The starting design, a 91-residue minibinder, sat against a PqqD family protein from Clostridium by pairing one strand with a target strand and laying its helices against a target helix.

Target sequence: MKSKNIMERIPKRNEKLSWKCVDENVTIIVFRNSPFERVLHKIFRKPKVVRIELESIGSKVWNLCDGNRNIYEISEKIKEEYGEKIEPAIPRLLKYLTILNNNGYIKI

Starting binder sequence: GKKIIFYLTEEQKEKALEKFKERLKDEPNFEELYELFKKLLERLVKEKIEVKATIYPEEGDGEYAEVIIKFAPDLEPEEYEMIPILIKLLQ

Binder Ala65, Val67 and Ile69 made backbone hydrogen bonds along the target from Val49 to Glu55, while the binder's helices covered a nonpolar patch around target Phe36, Val39 and Leu40. All structures here were generated computationally, and all effects on binding were predicted from them rather than measured.

The first variant, L36S with E81L, scored far above the start and became the working design. Binder Ser36, in the second helix, still touched target Phe36. In the third helix, Glu81 had made polar bonds to target Arg32 and Ser34, whereas Leu81 nestled among target Val30, Phe36, Leu40 and Val50 in a shifted pose. Burying that nonpolar surface plausibly helped, although neither edit was tested alone.

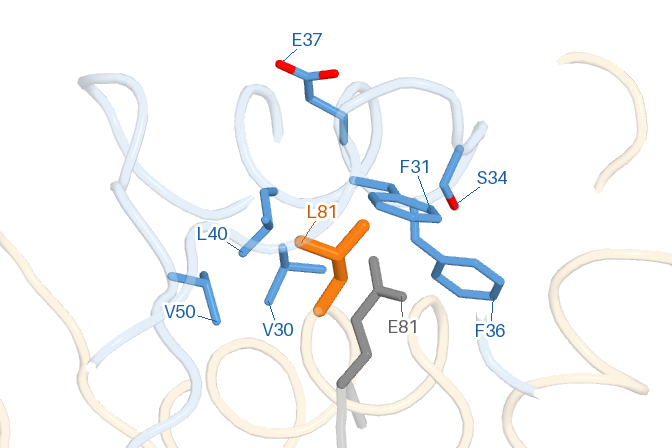
E81L near target Val30, Ser34, Phe36, Leu40 and Val50, with the old side chain gray, the new one orange and target residues blue. Dashes in these pictures mark polar contacts in a single prediction; the text follows the consensus of the predictions, so the two can differ.

L33P with Y80W was expected to hurt binding greatly. The binder sat differently, with Trp80 reaching beyond target Ile52 to Ile99 and Tyr105. Pro33 kept target Phe36 but lost the leucine's contacts with Pro35 and Val39, and may have disturbed the second helix.

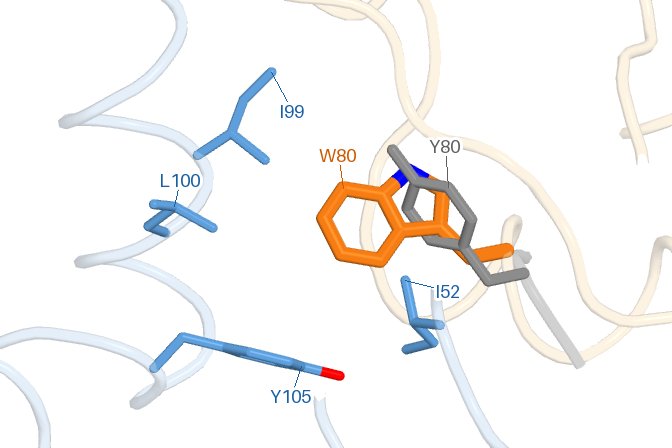
Y80W near target Ile52, Ile99 and Tyr105, with the old binder overlaid on the new pose.

With Y64T and F71L, predicted binding was much weaker, and no reliable placement emerged. Both edits removed aromatic rings from binder loops: Tyr64 had touched target Lys48, and Phe71 had lain among target Ile52, Leu54, Tyr96, Ile99 and Leu100. Leucine may have underfilled that pocket.

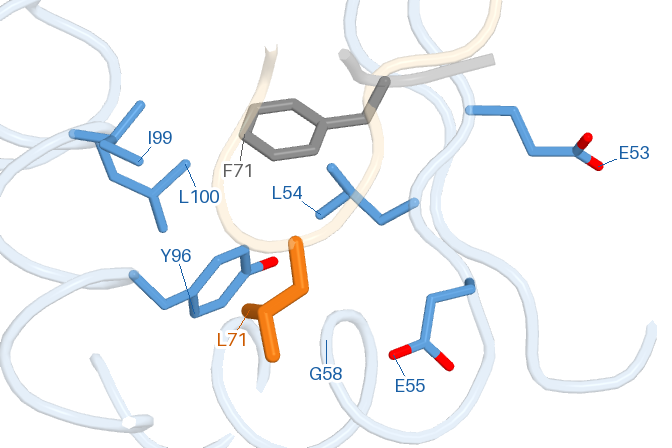
F71L, overlaid on the earlier pose, beside target Leu54, Tyr96, Ile99 and Leu100.

The loop edits P28N and P73Y scored far below the working design. Binder Pro28 had hydrogen-bonded through its backbone to target Arg38, and Pro73 had only grazed target Ile99. The variant's position was uncertain, but losing two prolines may have loosened the loops.

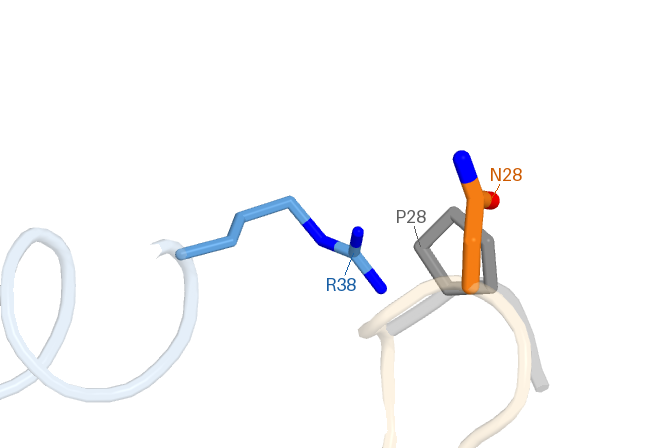
P28N beside target Arg38, overlaid on the earlier pose.

P73F with I85M was expected to reduce affinity sharply, and gave no dependable complex. Binder Ile85 had rested on target Val39 and Leu40, where flexible methionine might fit less snugly. The repeated loss of binder Pro73 could equally have been responsible.

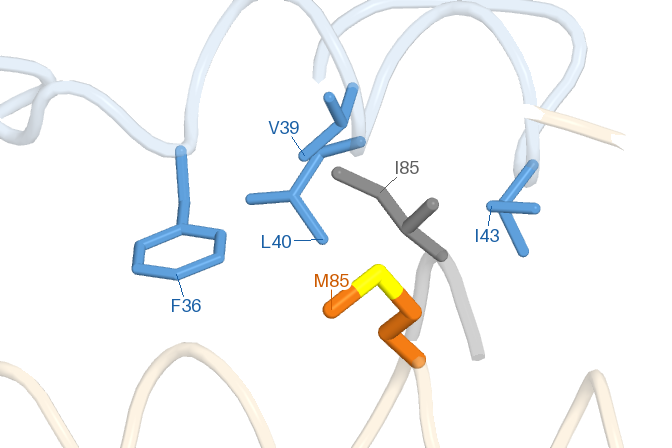
I85M beside target Phe36, Val39, Leu40 and Ile43.

The strand edits E66V and I69F scored below the working design. Binder Phe69 reached the target pocket around Leu54 and Tyr96, and its backbone bonds moved from target Arg51 and Glu53 to Glu53 and Glu55. Val66 forfeited a salt bridge to target Arg51. That loss or the altered pairing may have outweighed the new packing.

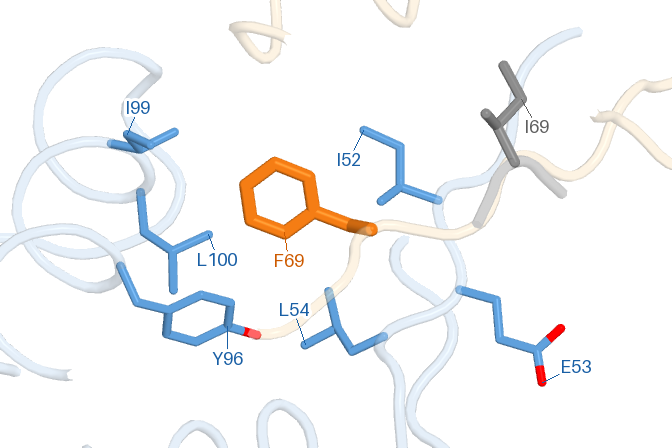
I69F near target Ile52, Leu54 and Tyr96, with the old binder overlaid on the new pose.

The variant with L33N and E66A was expected to be a much weaker binder, and could not be placed with confidence. It put a polar amide where binder Leu33 had covered target Pro35, Phe36 and Val39, and removed the charge that paired with target Arg51.

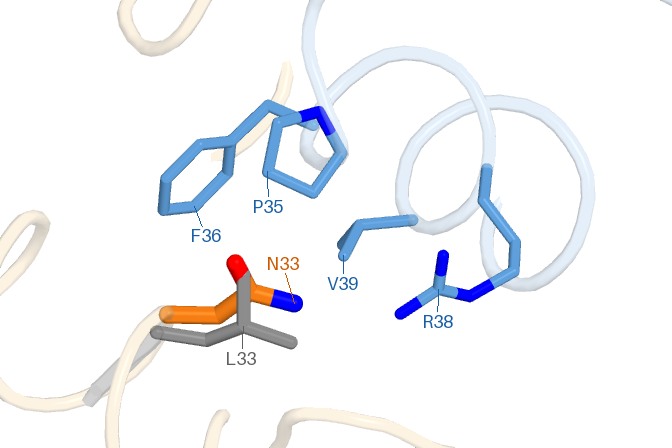
L33N, overlaid on the earlier pose, beside target Pro35, Phe36 and Val39.

L40F with A72L was expected to enhance affinity, and both edits joined the working design. Neither binder position, 40 in the second helix or 72 in a loop, touched the target consistently before or after. The contacts did not explain the gain, though larger nonpolar side chains might have steadied the binder's fold.

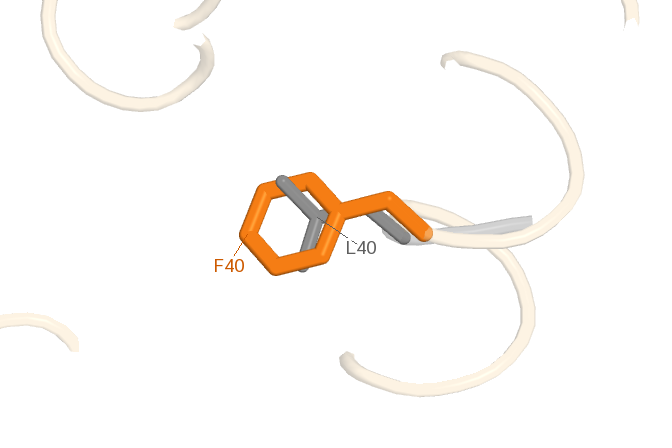
L40F in the binder, with no target residue near enough to be drawn.

R23M with P77A scored far below this updated working design. Binder position 23, in the first helix, only brushed target Lys42 and Ile43 with either side chain. Pro77, in the third helix, had leaned on target Asn103 and Tyr105, while Ala77 met Asn102 instead. The pose shifted, and binder Glu66 lost its salt bridge.

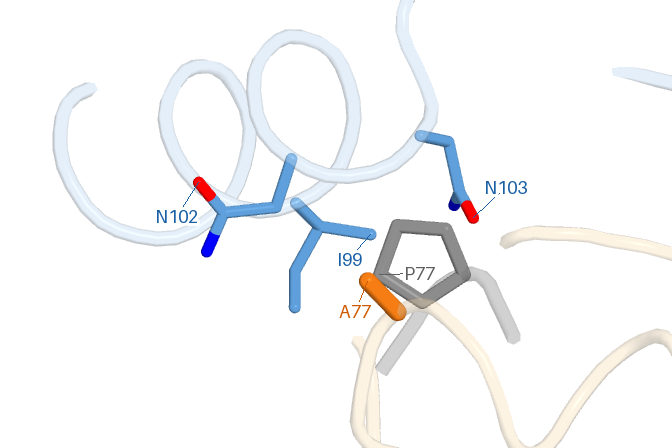
P77A near target Ile99, Asn102 and Asn103, with the old binder overlaid on the new pose.

K70E with L81E made predicted binding much weaker. Binder Glu70 set a like charge beside target Glu53, where lysine had formed a salt bridge. Glu81 regained its hydrogen bond to target Ser34 but gave up Phe36 and Val50. Repulsion and poorer nonpolar burial probably both contributed.

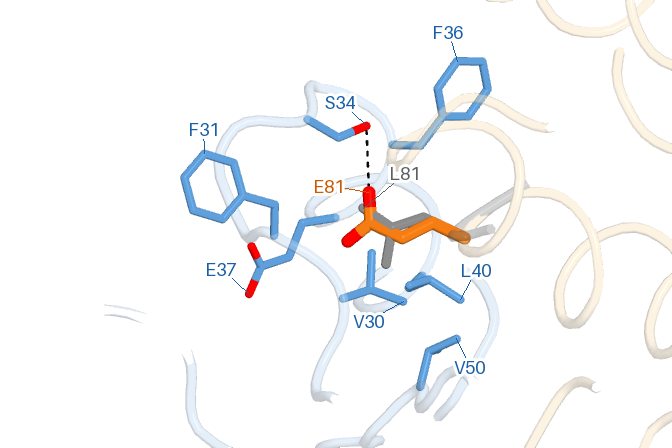
L81E among target Val30, Ser34, Phe36, Leu40 and Val50.

A65P with L72E was expected to hurt badly. Binder Pro65, in the loop before the pairing strand, kept the backbone bond to target Val49 and added contact with Lys48, while position 72 still lacked a steady partner. Packing elsewhere against target Val39 and Tyr105 was lost, suggesting an indirect effect.

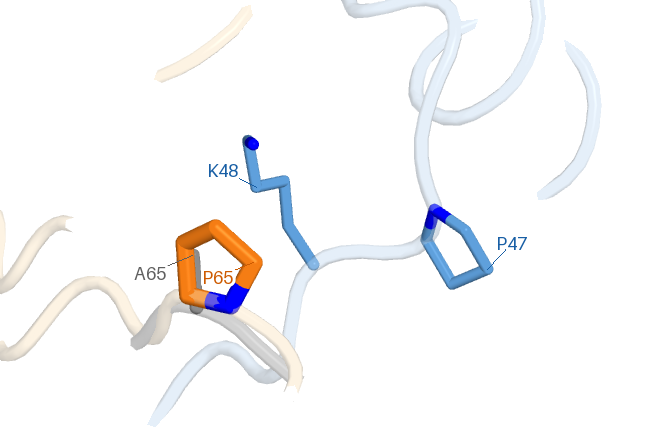
A65P beside target Pro47 and Lys48.

I68G with I69L scored far below the working design. Binder Gly68 lost most of the isoleucine's contact with target Glu53, and glycine generally favors strands poorly. Leu69 reached target Ile52, Leu54 and Tyr96, but the pose shifted and the backbone pairing slid as it had with Phe69.

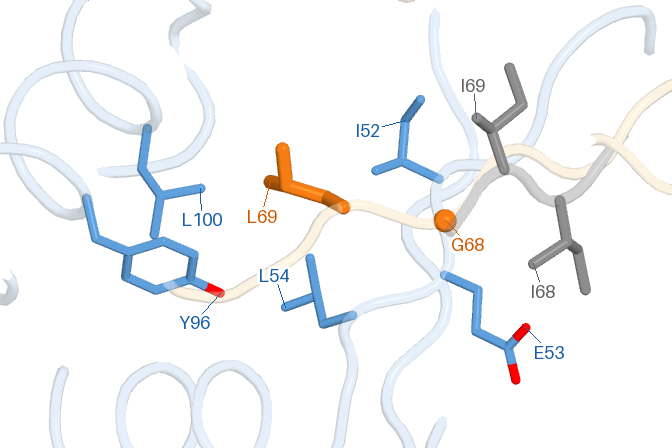
I68G and I69L near target Ile52, Glu53, Leu54 and Tyr96, with the old binder overlaid on the new pose.

For P77R with Y80V, predicted binding was far weaker. Binder Arg77 retained the proline's partners and added hydrogen bonds to target Asn103, but the smaller Val80 kept only target Ile52, losing Val30. Binder Lys70 also lost its salt bridge, and the new bonds apparently could not compensate.

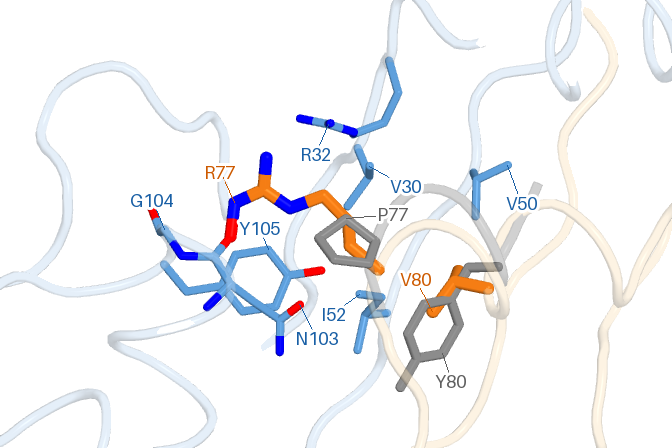
P77R and Y80V near target Val30, Ile52, Asn103 and Tyr105.

A65P with P77E was expected to reduce affinity. Binder Pro65 again touched target Lys48, while Glu77 left target Asn103 and hydrogen-bonded to Tyr105 and the backbone of Phe31. Nonpolar contacts with target Val39 and Leu100 disappeared elsewhere, perhaps offsetting those gains.

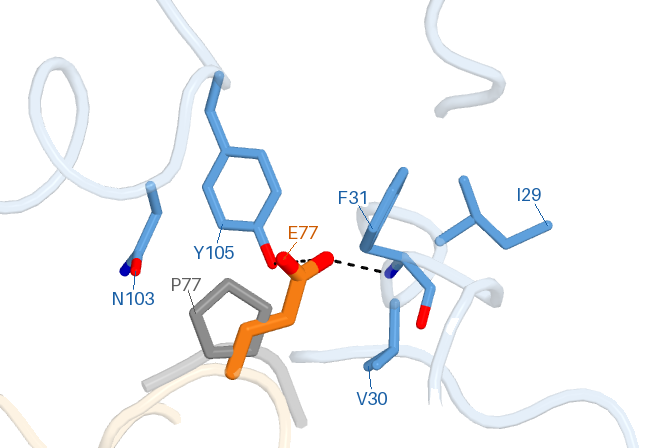
P77E beside target Val30, Phe31, Asn103 and Tyr105.

The variant carrying Y64L and F71W was expected to be a far weaker binder. Binder Leu64 kept target Val49 but lost Pro47. Trp71 retained only Tyr96 from the phenylalanine's pocket and moved toward target Ile57, Val61 and Leu93, suggesting that the larger ring did not fit the same seat.

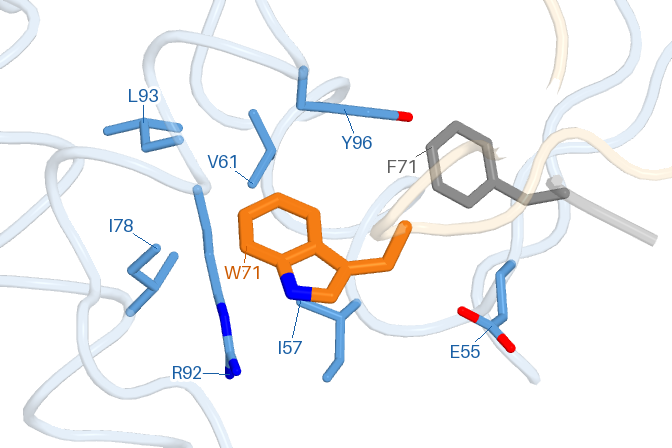
F71W near target Ile57, Val61, Leu93 and Tyr96, with the old binder overlaid on the new pose.

A65P with P84I scored far below the working design. Binder Pro65 preserved the bond to target Val49, and Ile84, in the third helix, added target Val50 to Leu40 and Phe44. The contacts explained little, although every variant with A65P lost the contact between binder Leu33 and target Val39.

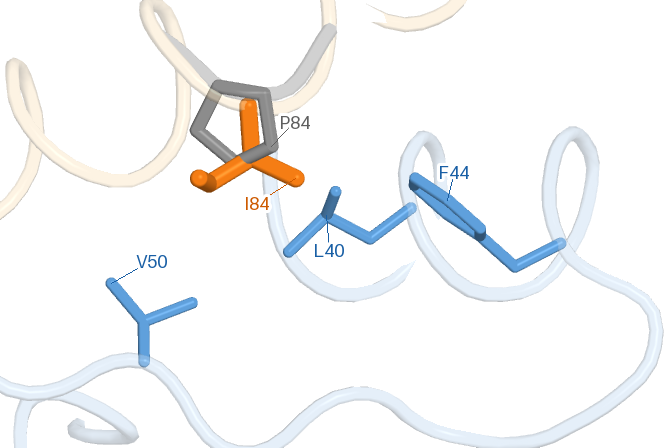
P84I beside target Leu40, Phe44 and Val50.

I69R with Y80M was expected to hurt binding severely, leaving no trustworthy arrangement. Binder Ile69 had paired with the backbone of target Arg51 and Glu53, and Tyr80 had covered target Val30 and Ile52. Adding a charge near this nonpolar surface while removing a ring may have been costly.

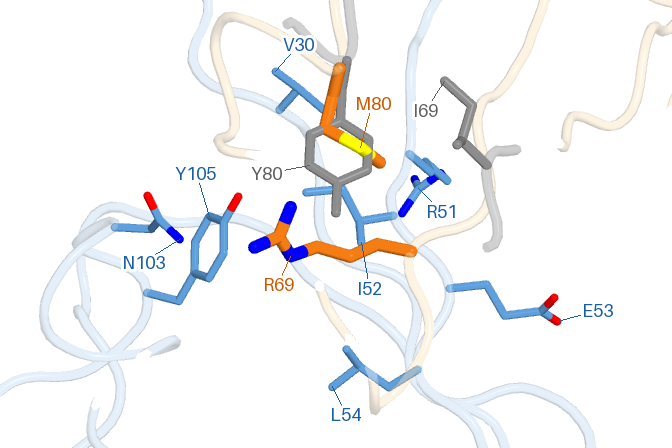
I69R and Y80M, overlaid on the earlier pose, near target Val30, Arg51, Ile52 and Glu53.

With V67E and K88V, predicted binding was much weaker and the pose unresolved. Binder Val67 had paired with target Val49 and Arg51, a role that may suit strand-favoring valine better than glutamate. In the third helix, the long Lys88 had reached target Ile43 and Phe44, which valine might miss.

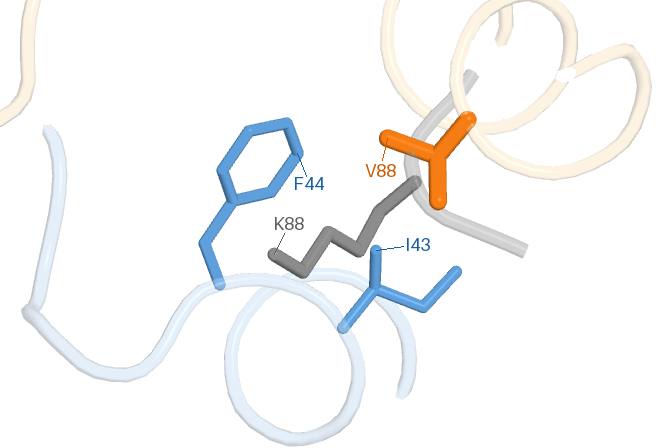
K88V beside target Ile43 and Phe44.

E66Y with F71I scored far below the working design and had no convincing placement. Binder Tyr66 could not replace the salt bridge to target Arg51, and Ile71, like leucine earlier, probably lacked the shape to fill the target pocket around Leu54 and Tyr96.

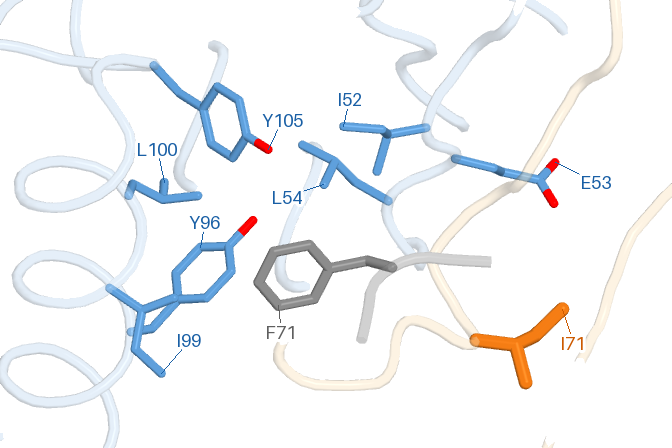
F71I, overlaid on the earlier pose, among target Ile52, Leu54, Tyr96, Ile99 and Leu100.

The best design overall therefore carried L36S, L40F, A72L and E81L. It scored far above the start, and its interface was predicted with confidence.

Final binder sequence: GKKIIFYLTEEQKEKALEKFKERLKDEPNFEELYESFKKFLERLVKEKIEVKATIYPEEGDGEYAEVIIKFLPDLEPEEYLMIPILIKLLQ

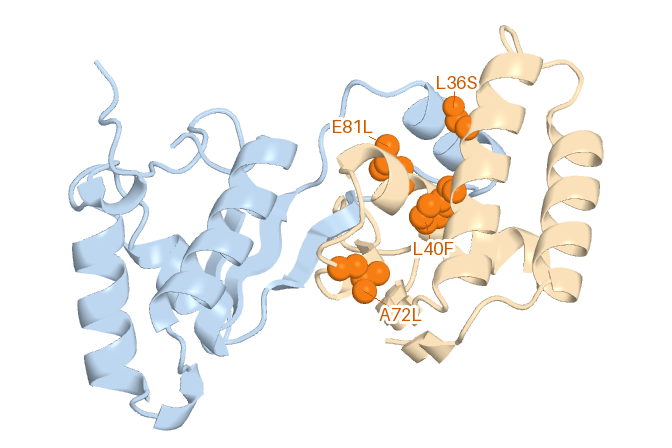
The final complex, with the target pale blue, the binder pale orange and side chains that differ from the start as orange spheres.

Against this target, the predictions favored a strand pairing flanked by nonpolar packing. Binder Ala65, Val67, Ile69 and Phe71 supplied backbone bonds to target Val49, Arg51 and Glu53, supported by an acid at binder position 66 and a base at 70. Phenylalanine at 71 suited the target pocket of Ile52, Leu54, Tyr96, Ile99 and Leu100. The target surface around Phe36 favored nonpolar partners, notably binder Leu81, Leu33 and Ile85, while binder Pro77 and Tyr80 covered target Tyr105 and Val30, respectively. Larger nonpolar residues at binder positions 40 and 72 were favored together, without steady target contact.

Because edits came in pairs, the cautions remained inferences. The predictions disfavored variants with proline, glycine or new charges along the binder's pairing segment, replacements for Ile69 or Phe71, polar residues at 33 or 81, or the loss of existing prolines. Extra contacts at one position did not pay when established pairing or packing was lost elsewhere.